The target was a STAS/SEC14 domain-containing protein from Adhaeribacter. Its site consisted of a largely nonpolar helix face, the loop leading into that helix and a neighboring strand. The binder was a helical minibinder of 65 residues. All structures and outcomes here were computed predictions, and none was tested experimentally.

Target sequence: MSYKLNLTLVYSSEFIKIEADREQDYLLATWLQQPTSATFREQLQWVTDYALANHINKALFDIRERAYLEVVDQNWLMREIMPLFKENNLRFAYLISKTTLAAMDIFRIQAAVEANMPGKNQMELNTFLNKDEAINWLMQTR

Starting binder: MSENYSDRELVKMFLAETFEIYDAYRAAHPDEPDPQAPWDNPDFVEEVYRKQGEFKERYADQLEQ

This is the structural model for those sequences.
């Protein structure tokens, strides 16, 4: 089943496009090309700040053009970004291409989500090769 | 090769094979409580990248479409 989303562009650079549907509490972050470490951290921080300030609880990260992250950037992500969502019921999805399937960060973040303690708030993560499947999963009633 | 896996199956197989390495590391380091500690070990990181490369070669025809 395909969802009709009403996306508004909220941020744009040569590296990332960020769109939101505020009625659905949904965010789409589309990486447009491979960033440097500094650009990755700066612009992911922006996405994170926006999502928290606007109570986004469903996010699609289209990383088909951002093929990899250096381990040091993965360390940063785990230490500085992931804990900010600890008390949210955030459901998020990666949209990957077959060429980005081998990205270390997909596995690492899946492992972090699965290691979460049982509790009141749970993050959910799935990875998809098909955008409609990702959106359908994101929009499922819990 | 006559095997043909769906996109969903390939993602699940990829993650499952990678998790085998992670689970083996955790079993070999039972005194380490931090689930992120393996990524501080360069030998673990190298092994994961090697396995991922082997996966990509094994399913190259399906992954290059």
């Amino acid at each position: 089943m395909s969802y009709k989303l009403n996306l508004t562009l909220v941020y744009s650079s040569e590296f990332i496009k960020i769109e939101a549907d505020r009625e659905q509490d949904y965010l789409l972050a589309t990486w447009l090309q491979q960033p440097t470490s500094a650009t990755f951290r700066e612009q992911l921080q922006w996405v994170t700040d926006y999502a928290l300030a606007n109570h986004i609880n469903k996010a699609l990260f289209d990383i088909r053009e951002r093929a990899y992250l250096e381990v040091v950037d993965q360390n940063w992500l785990m230490r500085e970004i992931m804990p900010l969502f600890k008390e949210n019921n955030l459901r998020f999805a990666y949209l990957i291409s077959k060429t980005t399937l081998a990205a270390m960060d997909i596995f690492r973040i899946q492992a972090a989500v699965e290691a979460n303690m049982p509790g009141k708030n749970q993050m959910e993560l799935n990875t998809f090769l098909n955008k409609d499947e990702a959106i359908n999963w994101l929009m499922q009633t819990r | 090769m006559s095997e043909n896996y769906s996109d969903r199956e390939l993602v699940k197989m990829f993650l499952a094979e990678t998790f085998e390495i992670y689970d083996a590391y955790r079993a070999a380091h039972p005194d380490e409580p931090d689930p992120q500690a393996p990524w501080d070990n360069p030998d673990f990181v190298e092994e994961v990248y090697r396995k991922q490369g082997e996966f990509k070669e094994r399913y190259a025809d399906q992954l290059e479409q």

In the starting model, the binder's first helix ran from D7, which formed a salt bridge with target K98, to L15, T18, F19 and Y22 around target F107. The second helix brought Q36 and W39 against target R108, and the third covered target K98, L101, A102 and M104. This design served as the initial running best. Every residue numbered above 65 belongs to the target, and the others named here belong to the binder.

## Step 1: W39D

With W39D introduced, the predicted verdict for binding was a large impairment. The tryptophan in the second helix had rested against target M104, F107 and R108, whereas the variant could not be placed with confidence. A short, charged aspartate was probably a poor cover for this mostly nonpolar patch, even with an arginine nearby. The edit was dropped.

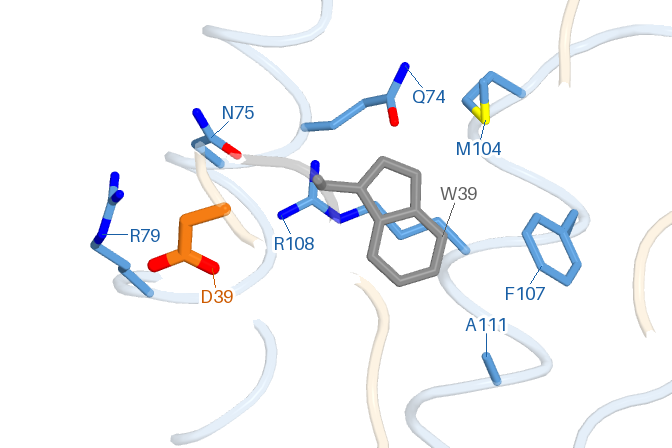
W39D laid onto the earlier pose, with the old side chain gray, the new one orange and target residues, including M104, F107 and R108, blue. Only one of the repeated predictions is pictured each time, with dashes for its possible hydrogen bonds; the text follows the consensus of the predictions, so the two can differ.

## Step 2: D7S+W39F

Predicted affinity after D7S+W39F was about unchanged. Serine in the first helix stayed against target L129 but gave up the salt bridge to K98. F39 retained the tryptophan's partners and added target A111, while binder R8 and F19 reached target F128 and E114, respectively. Gains may have offset the loss, and neither edit was kept.

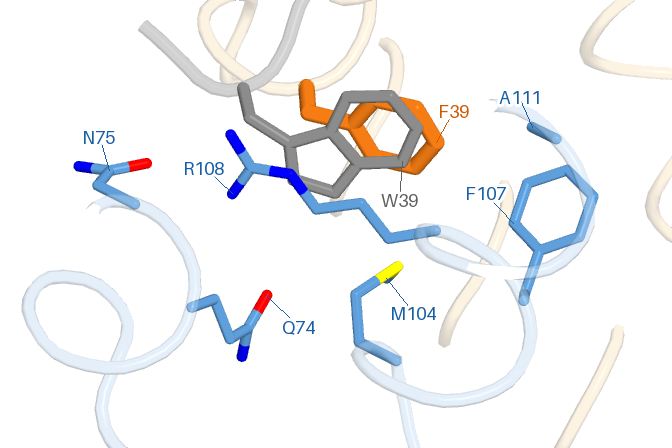
W39F beside target M104, F107, R108 and A111.

## Step 3: W39F

Relative to the running best, W39F alone was predicted to be neutral for binding. Phenylalanine met target M104, F107 and R108 as tryptophan had, and the extra contacts of binder R8 and F19 reappeared. A smaller aromatic ring seemed sufficient here, but it offered no advantage and W39 stayed.

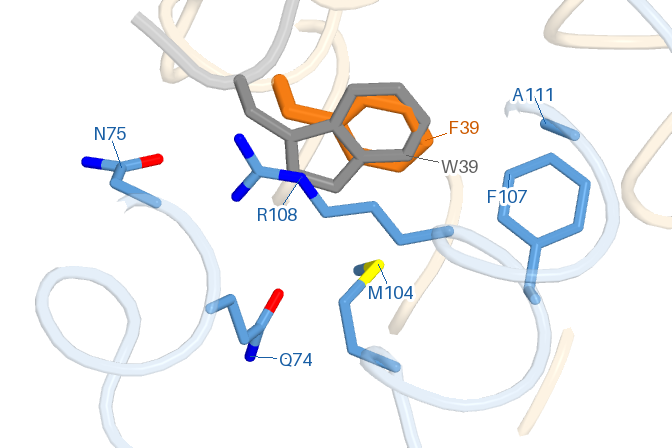
W39F with target M104, F107 and R108.

## Step 4: Y49W

Given Y49W, the binder was expected to bind about as well as before. Either ring in the third helix lay against target M104, so the larger one found no new partner. Binder K56 gained target L101, while F14 left target A102 and Q62 lost its backbone hydrogen bond to target K98. The edit was not kept.

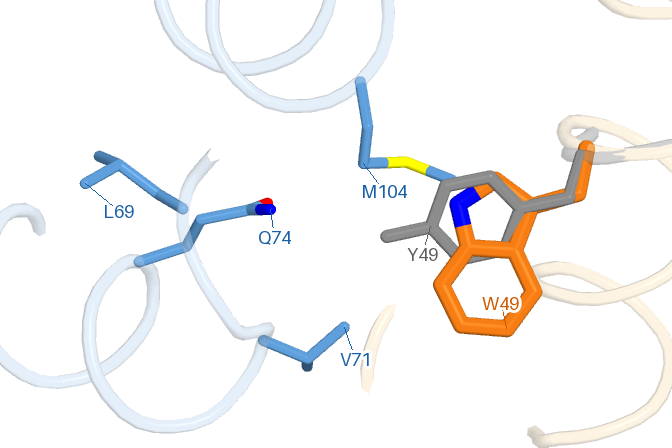
Y49W with target L69, V71, Q74 and M104.

## Step 5: T18L

When T18L was introduced, the computed verdict for binding was a large improvement. Both residues touched target F107 from the first helix, but leucine probably offered the ring a better nonpolar surface, and it also favors helices more than the beta-branched threonine does.

Elsewhere, binder D7 gained target N130, W39 gained target A111, and F14 moved from target A102 to A103. Binder K56 left A102, and Q62 lost its hydrogen bond to target K98. The T18L design became the running best.

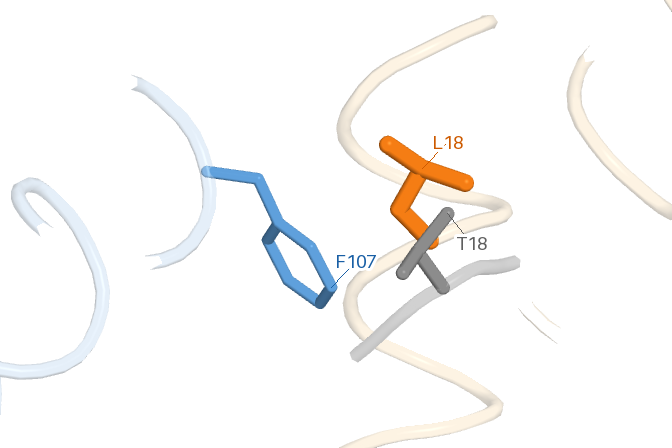
T18L next to target F107.

## Step 6: D7S

Modelled affinity after D7S was greatly reduced. Serine still reached target L129 but lost the salt bridge with K98 and the contact with N130, which suggested that aspartate's charge and reach mattered here. The same edit had been tolerated alongside W39F in the starting design, so its cost apparently depended on the rest of the binder. D7 was retained.

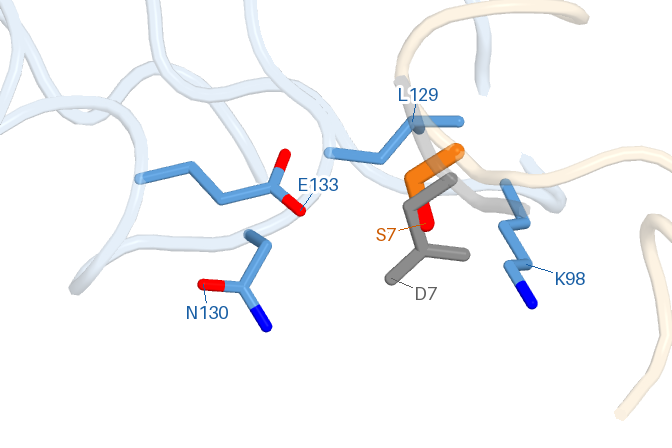
D7S with target K98, L129, N130 and E133.

## Step 7: D7I+L63Y

Compared with the running best, D7I+L63Y was predicted to be strongly detrimental to binding. I7 traded the salt bridge for contacts with target I96, L101 and T127, and stayed on L129. Y63, in the third helix, kept target K98 and L101 and added a backbone hydrogen bond to K98.

The pose shifted, taking binder V11 off the target strand and F14 off target L101, and bringing both to F107. The new contacts apparently did not make up for the disturbed arrangement, and both edits were dropped.

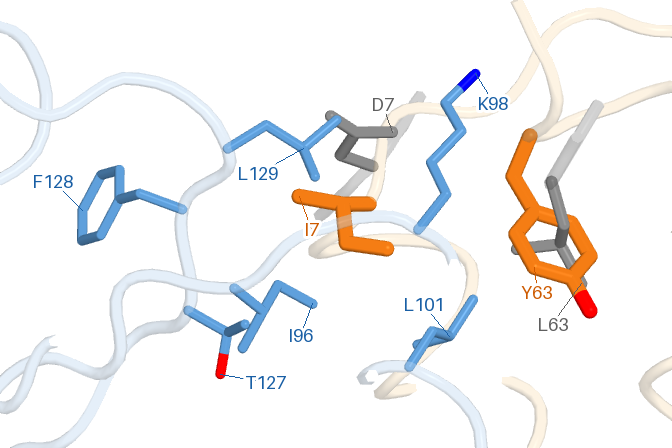
D7I+L63Y, with the old binder laid onto the new pose, near target I96, K98, L101, T127 and L129.

## Step 8: F14I+L63K

With F14I+L63K, the binder was expected to bind far worse. F14 had covered target L101 and A103, but isoleucine made no lasting contact. L63 had leaned on target K98 and L101, whereas lysine only grazed the like-charged K98. Either edit could have done harm by uncovering L101, and neither was kept.

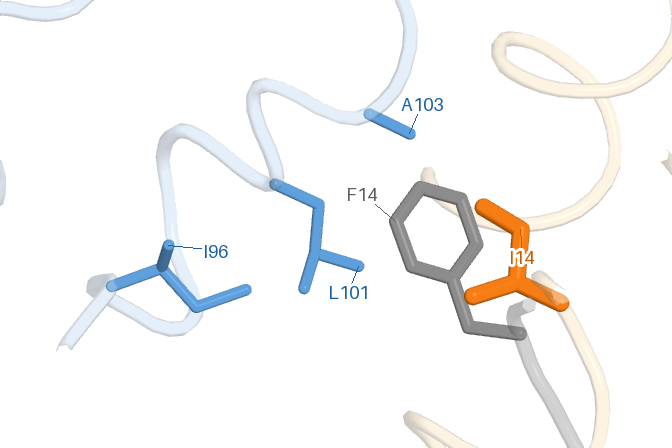
F14I with target I96, L101 and A103.

## Step 9: D7G+Q36V

For D7G+Q36V, the predicted verdict on binding was a large impairment. Glycine lost the salt bridge and hardly reached target L129. In the second helix, valine lost glutamine's hydrogen bond to target R108 and only brushed M78 and A112. Both shorter residues removed a polar interaction with little packing in return, a plausible cause of the decline. The pair was discarded.

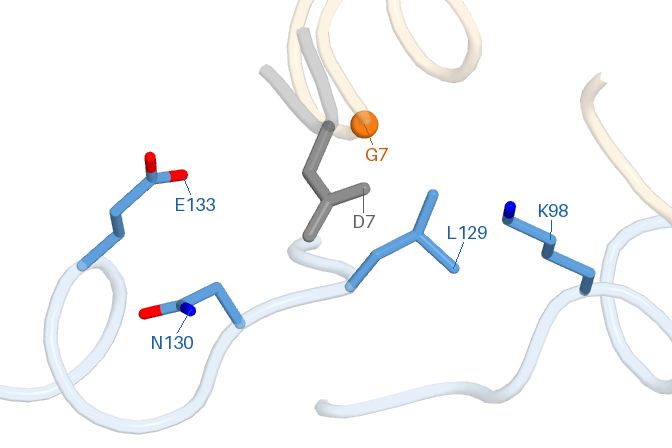
D7G beside target K98, L129 and N130.

## Step 10: L18Q

Computed affinity after L18Q fell sharply. Glutamine still touched target F107, but binder Y22 and W39 lost target A111, and D7 lost target N130. Because glutamine is comfortable in helices, the result suggested that leucine's nonpolar surface mattered beyond any help it gave the helix. L18 stayed.

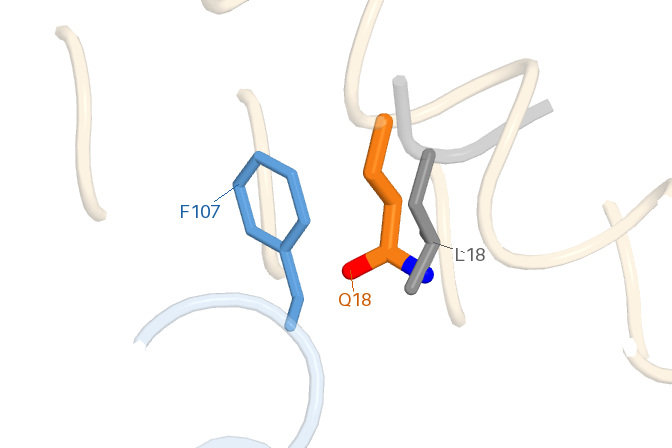
L18Q next to target F107.

## Step 11: E64D

Against the running best, E64D was predicted to be neutral for binding. Neither acid, at the end of the third helix, held a contact with the target. Shortening the side chain while preserving its charge presumably left the interface alone, and the edit was not adopted.

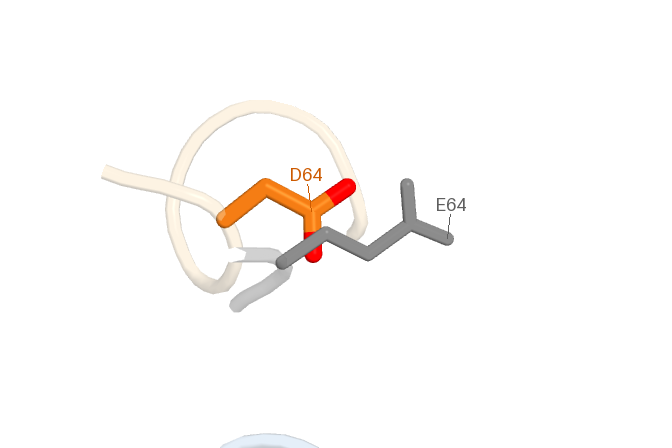
E64D, with no target residue near enough to draw.

## Step 12: L18I+L63V

Given L18I+L63V, the binder was expected to bind much more weakly. L18 had lain against target F107 and L63 against target K98 and L101, but the variant had no reliable placement from which to read contacts. Both replacements were nonpolar yet beta-branched, so shape or helix preference may have mattered at one or both positions. The leucines were retained.

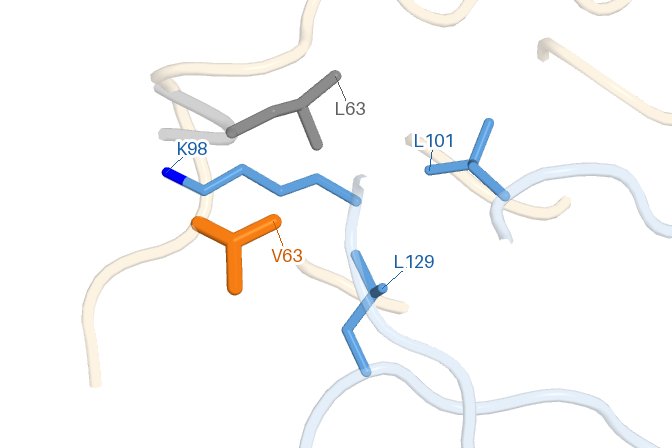
L63V with target K98, L101 and L129.

## Step 13: Q62Y

With Q62Y introduced, the modelled verdict for binding was essentially no change. Glutamine, late in the third helix, had only skimmed target K98, and tyrosine did the same. The position seemed too peripheral for a ring to help, and Q62 stayed.

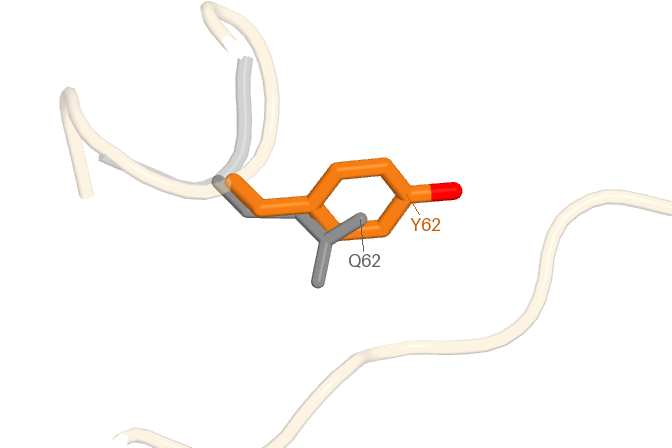
Q62Y, with no target residue close enough to be shown.

## Step 14: L15E+Q36M

Predicted affinity after L15E+Q36M was much lower. In the running best, L15 lightly touched target Q110 and T127; glutamate formed a hydrogen bond to Q110. M36 lay along target R108, A111 and A112 but gave up M78 and the hydrogen bond to R108.

Meanwhile, binder D7 lost its salt bridge and F14 lost target A103. A charge amid the first helix's nonpolar face may have unsettled it, although the edits were not tested separately. Both were dropped.

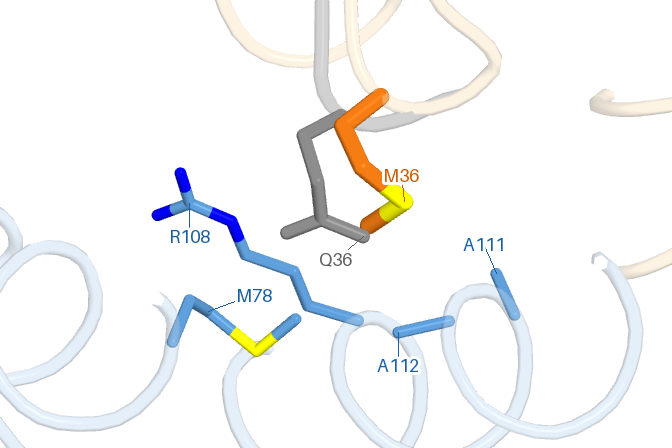
Q36M with target M78, R108, A111 and A112.

## Step 15: L15F+Q36L

Relative to the running best, L15F+Q36L was predicted to be strongly beneficial for binding. Where L15 had made only glancing contact, phenylalanine settled among target A103, I106, F107 and T127. L36 gave up the hydrogen bond but fitted against target M78, R108, A111 and A112. Binder D7 gained a hydrogen bond to target N130, and R8 a backbone hydrogen bond to target E133.

Both edits appeared to cover nonpolar surface more fully, though their shares of the gain could not be separated. They joined T18L in the new running best.

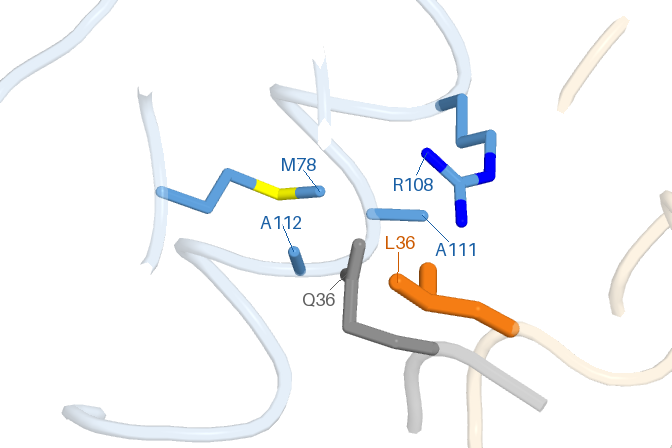
Q36L with target M78, R108, A111 and A112.

## Step 16: D31G+Y49F

With D31G+Y49F, the binder was expected to bind far worse. Loop position 31 had no stable target contact before or after, and F49 met target M104 as tyrosine had, so the edited residues' contacts did not explain the result. Binder L36 changed partners, P35 lost target A115 and W39 lost target F107, perhaps because glycine loosened the preceding loop. Neither edit was kept.

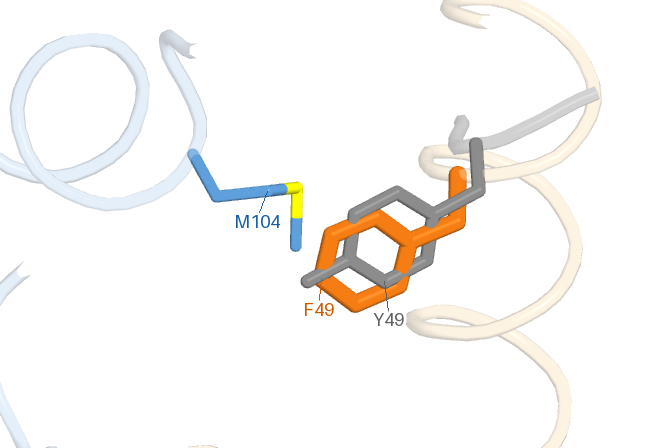
Y49F beside target M104.

## Step 17: V45F+Q65Y

Once V45F+Q65Y was introduced, the computed verdict for binding was a large impairment. F45 in the third helix turned a faint contact with target M104 into a firm one. Terminal Y65 did likewise with target K98 and also reached T99. However, binder D7 lost its packing against target K98 and N130, along with the hydrogen bond to N130. The added bulk may have disturbed that end of the interface, and the pair was dropped.

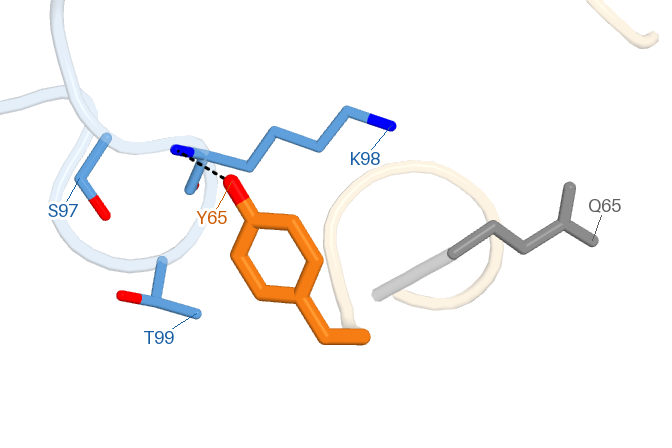
Q65Y, with the old binder laid onto the new pose, near target S97, K98 and T99.

## Step 18: L10W+Q52M

Modelled affinity after L10W+Q52M was reduced. W10 in the first helix, like leucine, scarcely reached target L129. Q52 in the third helix had hydrogen-bonded to the backbone of target T100 and touched L101, whereas methionine lay against A102, A103 and M104. Binder Y59 gained target K98 and L101, but D7 lost its hold on N130. The lost hydrogen bonds may have outweighed the new packing, and neither edit was retained.

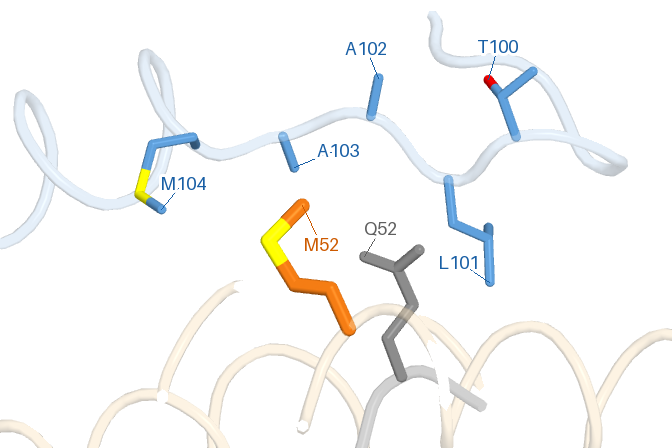
Q52M with target T100, L101, A102, A103 and M104.

## Step 19: F14K

Compared with the running best, F14K was predicted to be strongly detrimental to binding. Lysine stayed against target L101 and hydrogen-bonded to its backbone, but the contact with A103 disappeared, and binder D7 again lost target N130. A flexible, charged chain was probably a poor substitute for a ring over these nonpolar residues. F14 stayed.

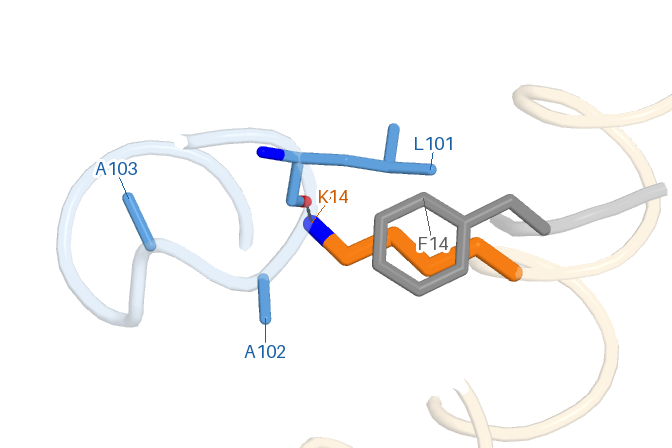
F14K beside target L101, A102 and A103.

## The best design and what the target wants

The best design overall carried T18L+L15F+Q36L and was predicted to bind far better than the start, with a confidently modelled interface.

Final binder: MSENYSDRELVKMFFAELFEIYDAYRAAHPDEPDPLAPWDNPDFVEEVYRKQGEFKERYADQLEQ

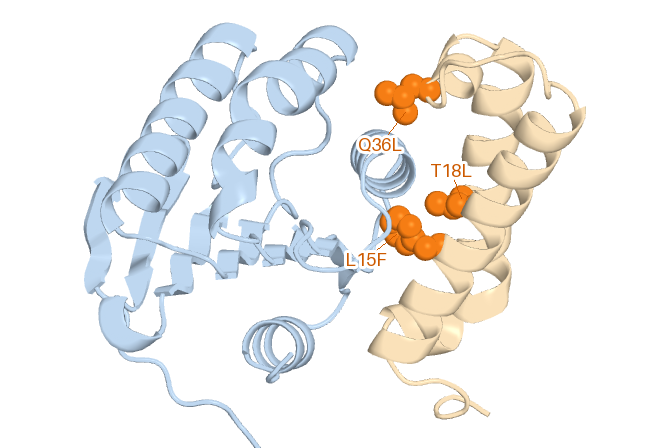
The whole final complex, with the target pale blue, the binder pale orange and side chains that differ from the start as orange spheres.

The predictions favored a broad nonpolar cover around target F107, supplied by binder F15, L18, F19, Y22, W39, F44 and V48. Leucine at 18 had the clearest support, outperforming both threonine and glutamine in single edits. Position 39 accepted tryptophan or phenylalanine in the starting design. Phenylalanine at 15, between the target's helix and strand, and leucine at 36, against target M78, R108, A111 and A112, were favored as a pair.

Along the target's loops, the predictions favored an aromatic F14 over L101 and A103, and an acidic D7 engaging K98 and N130. The best design also kept Q52, hydrogen-bonded to the target backbone, and L63 against target K98 and L101, though these were changed only in pairs.

The predictions argued against aspartate at 39, lysine at 14, polar residues at 18 and, once L18 was present, the loss of D7. Pairs that introduced glycine or beta-branched residues also fared poorly, and larger rings at 10, 45, 49, 62, 63 or 65 brought no gain in the combinations tried. What the predictions favored was fuller coverage of the target's nonpolar center with the polar contacts around K98 and N130 left intact.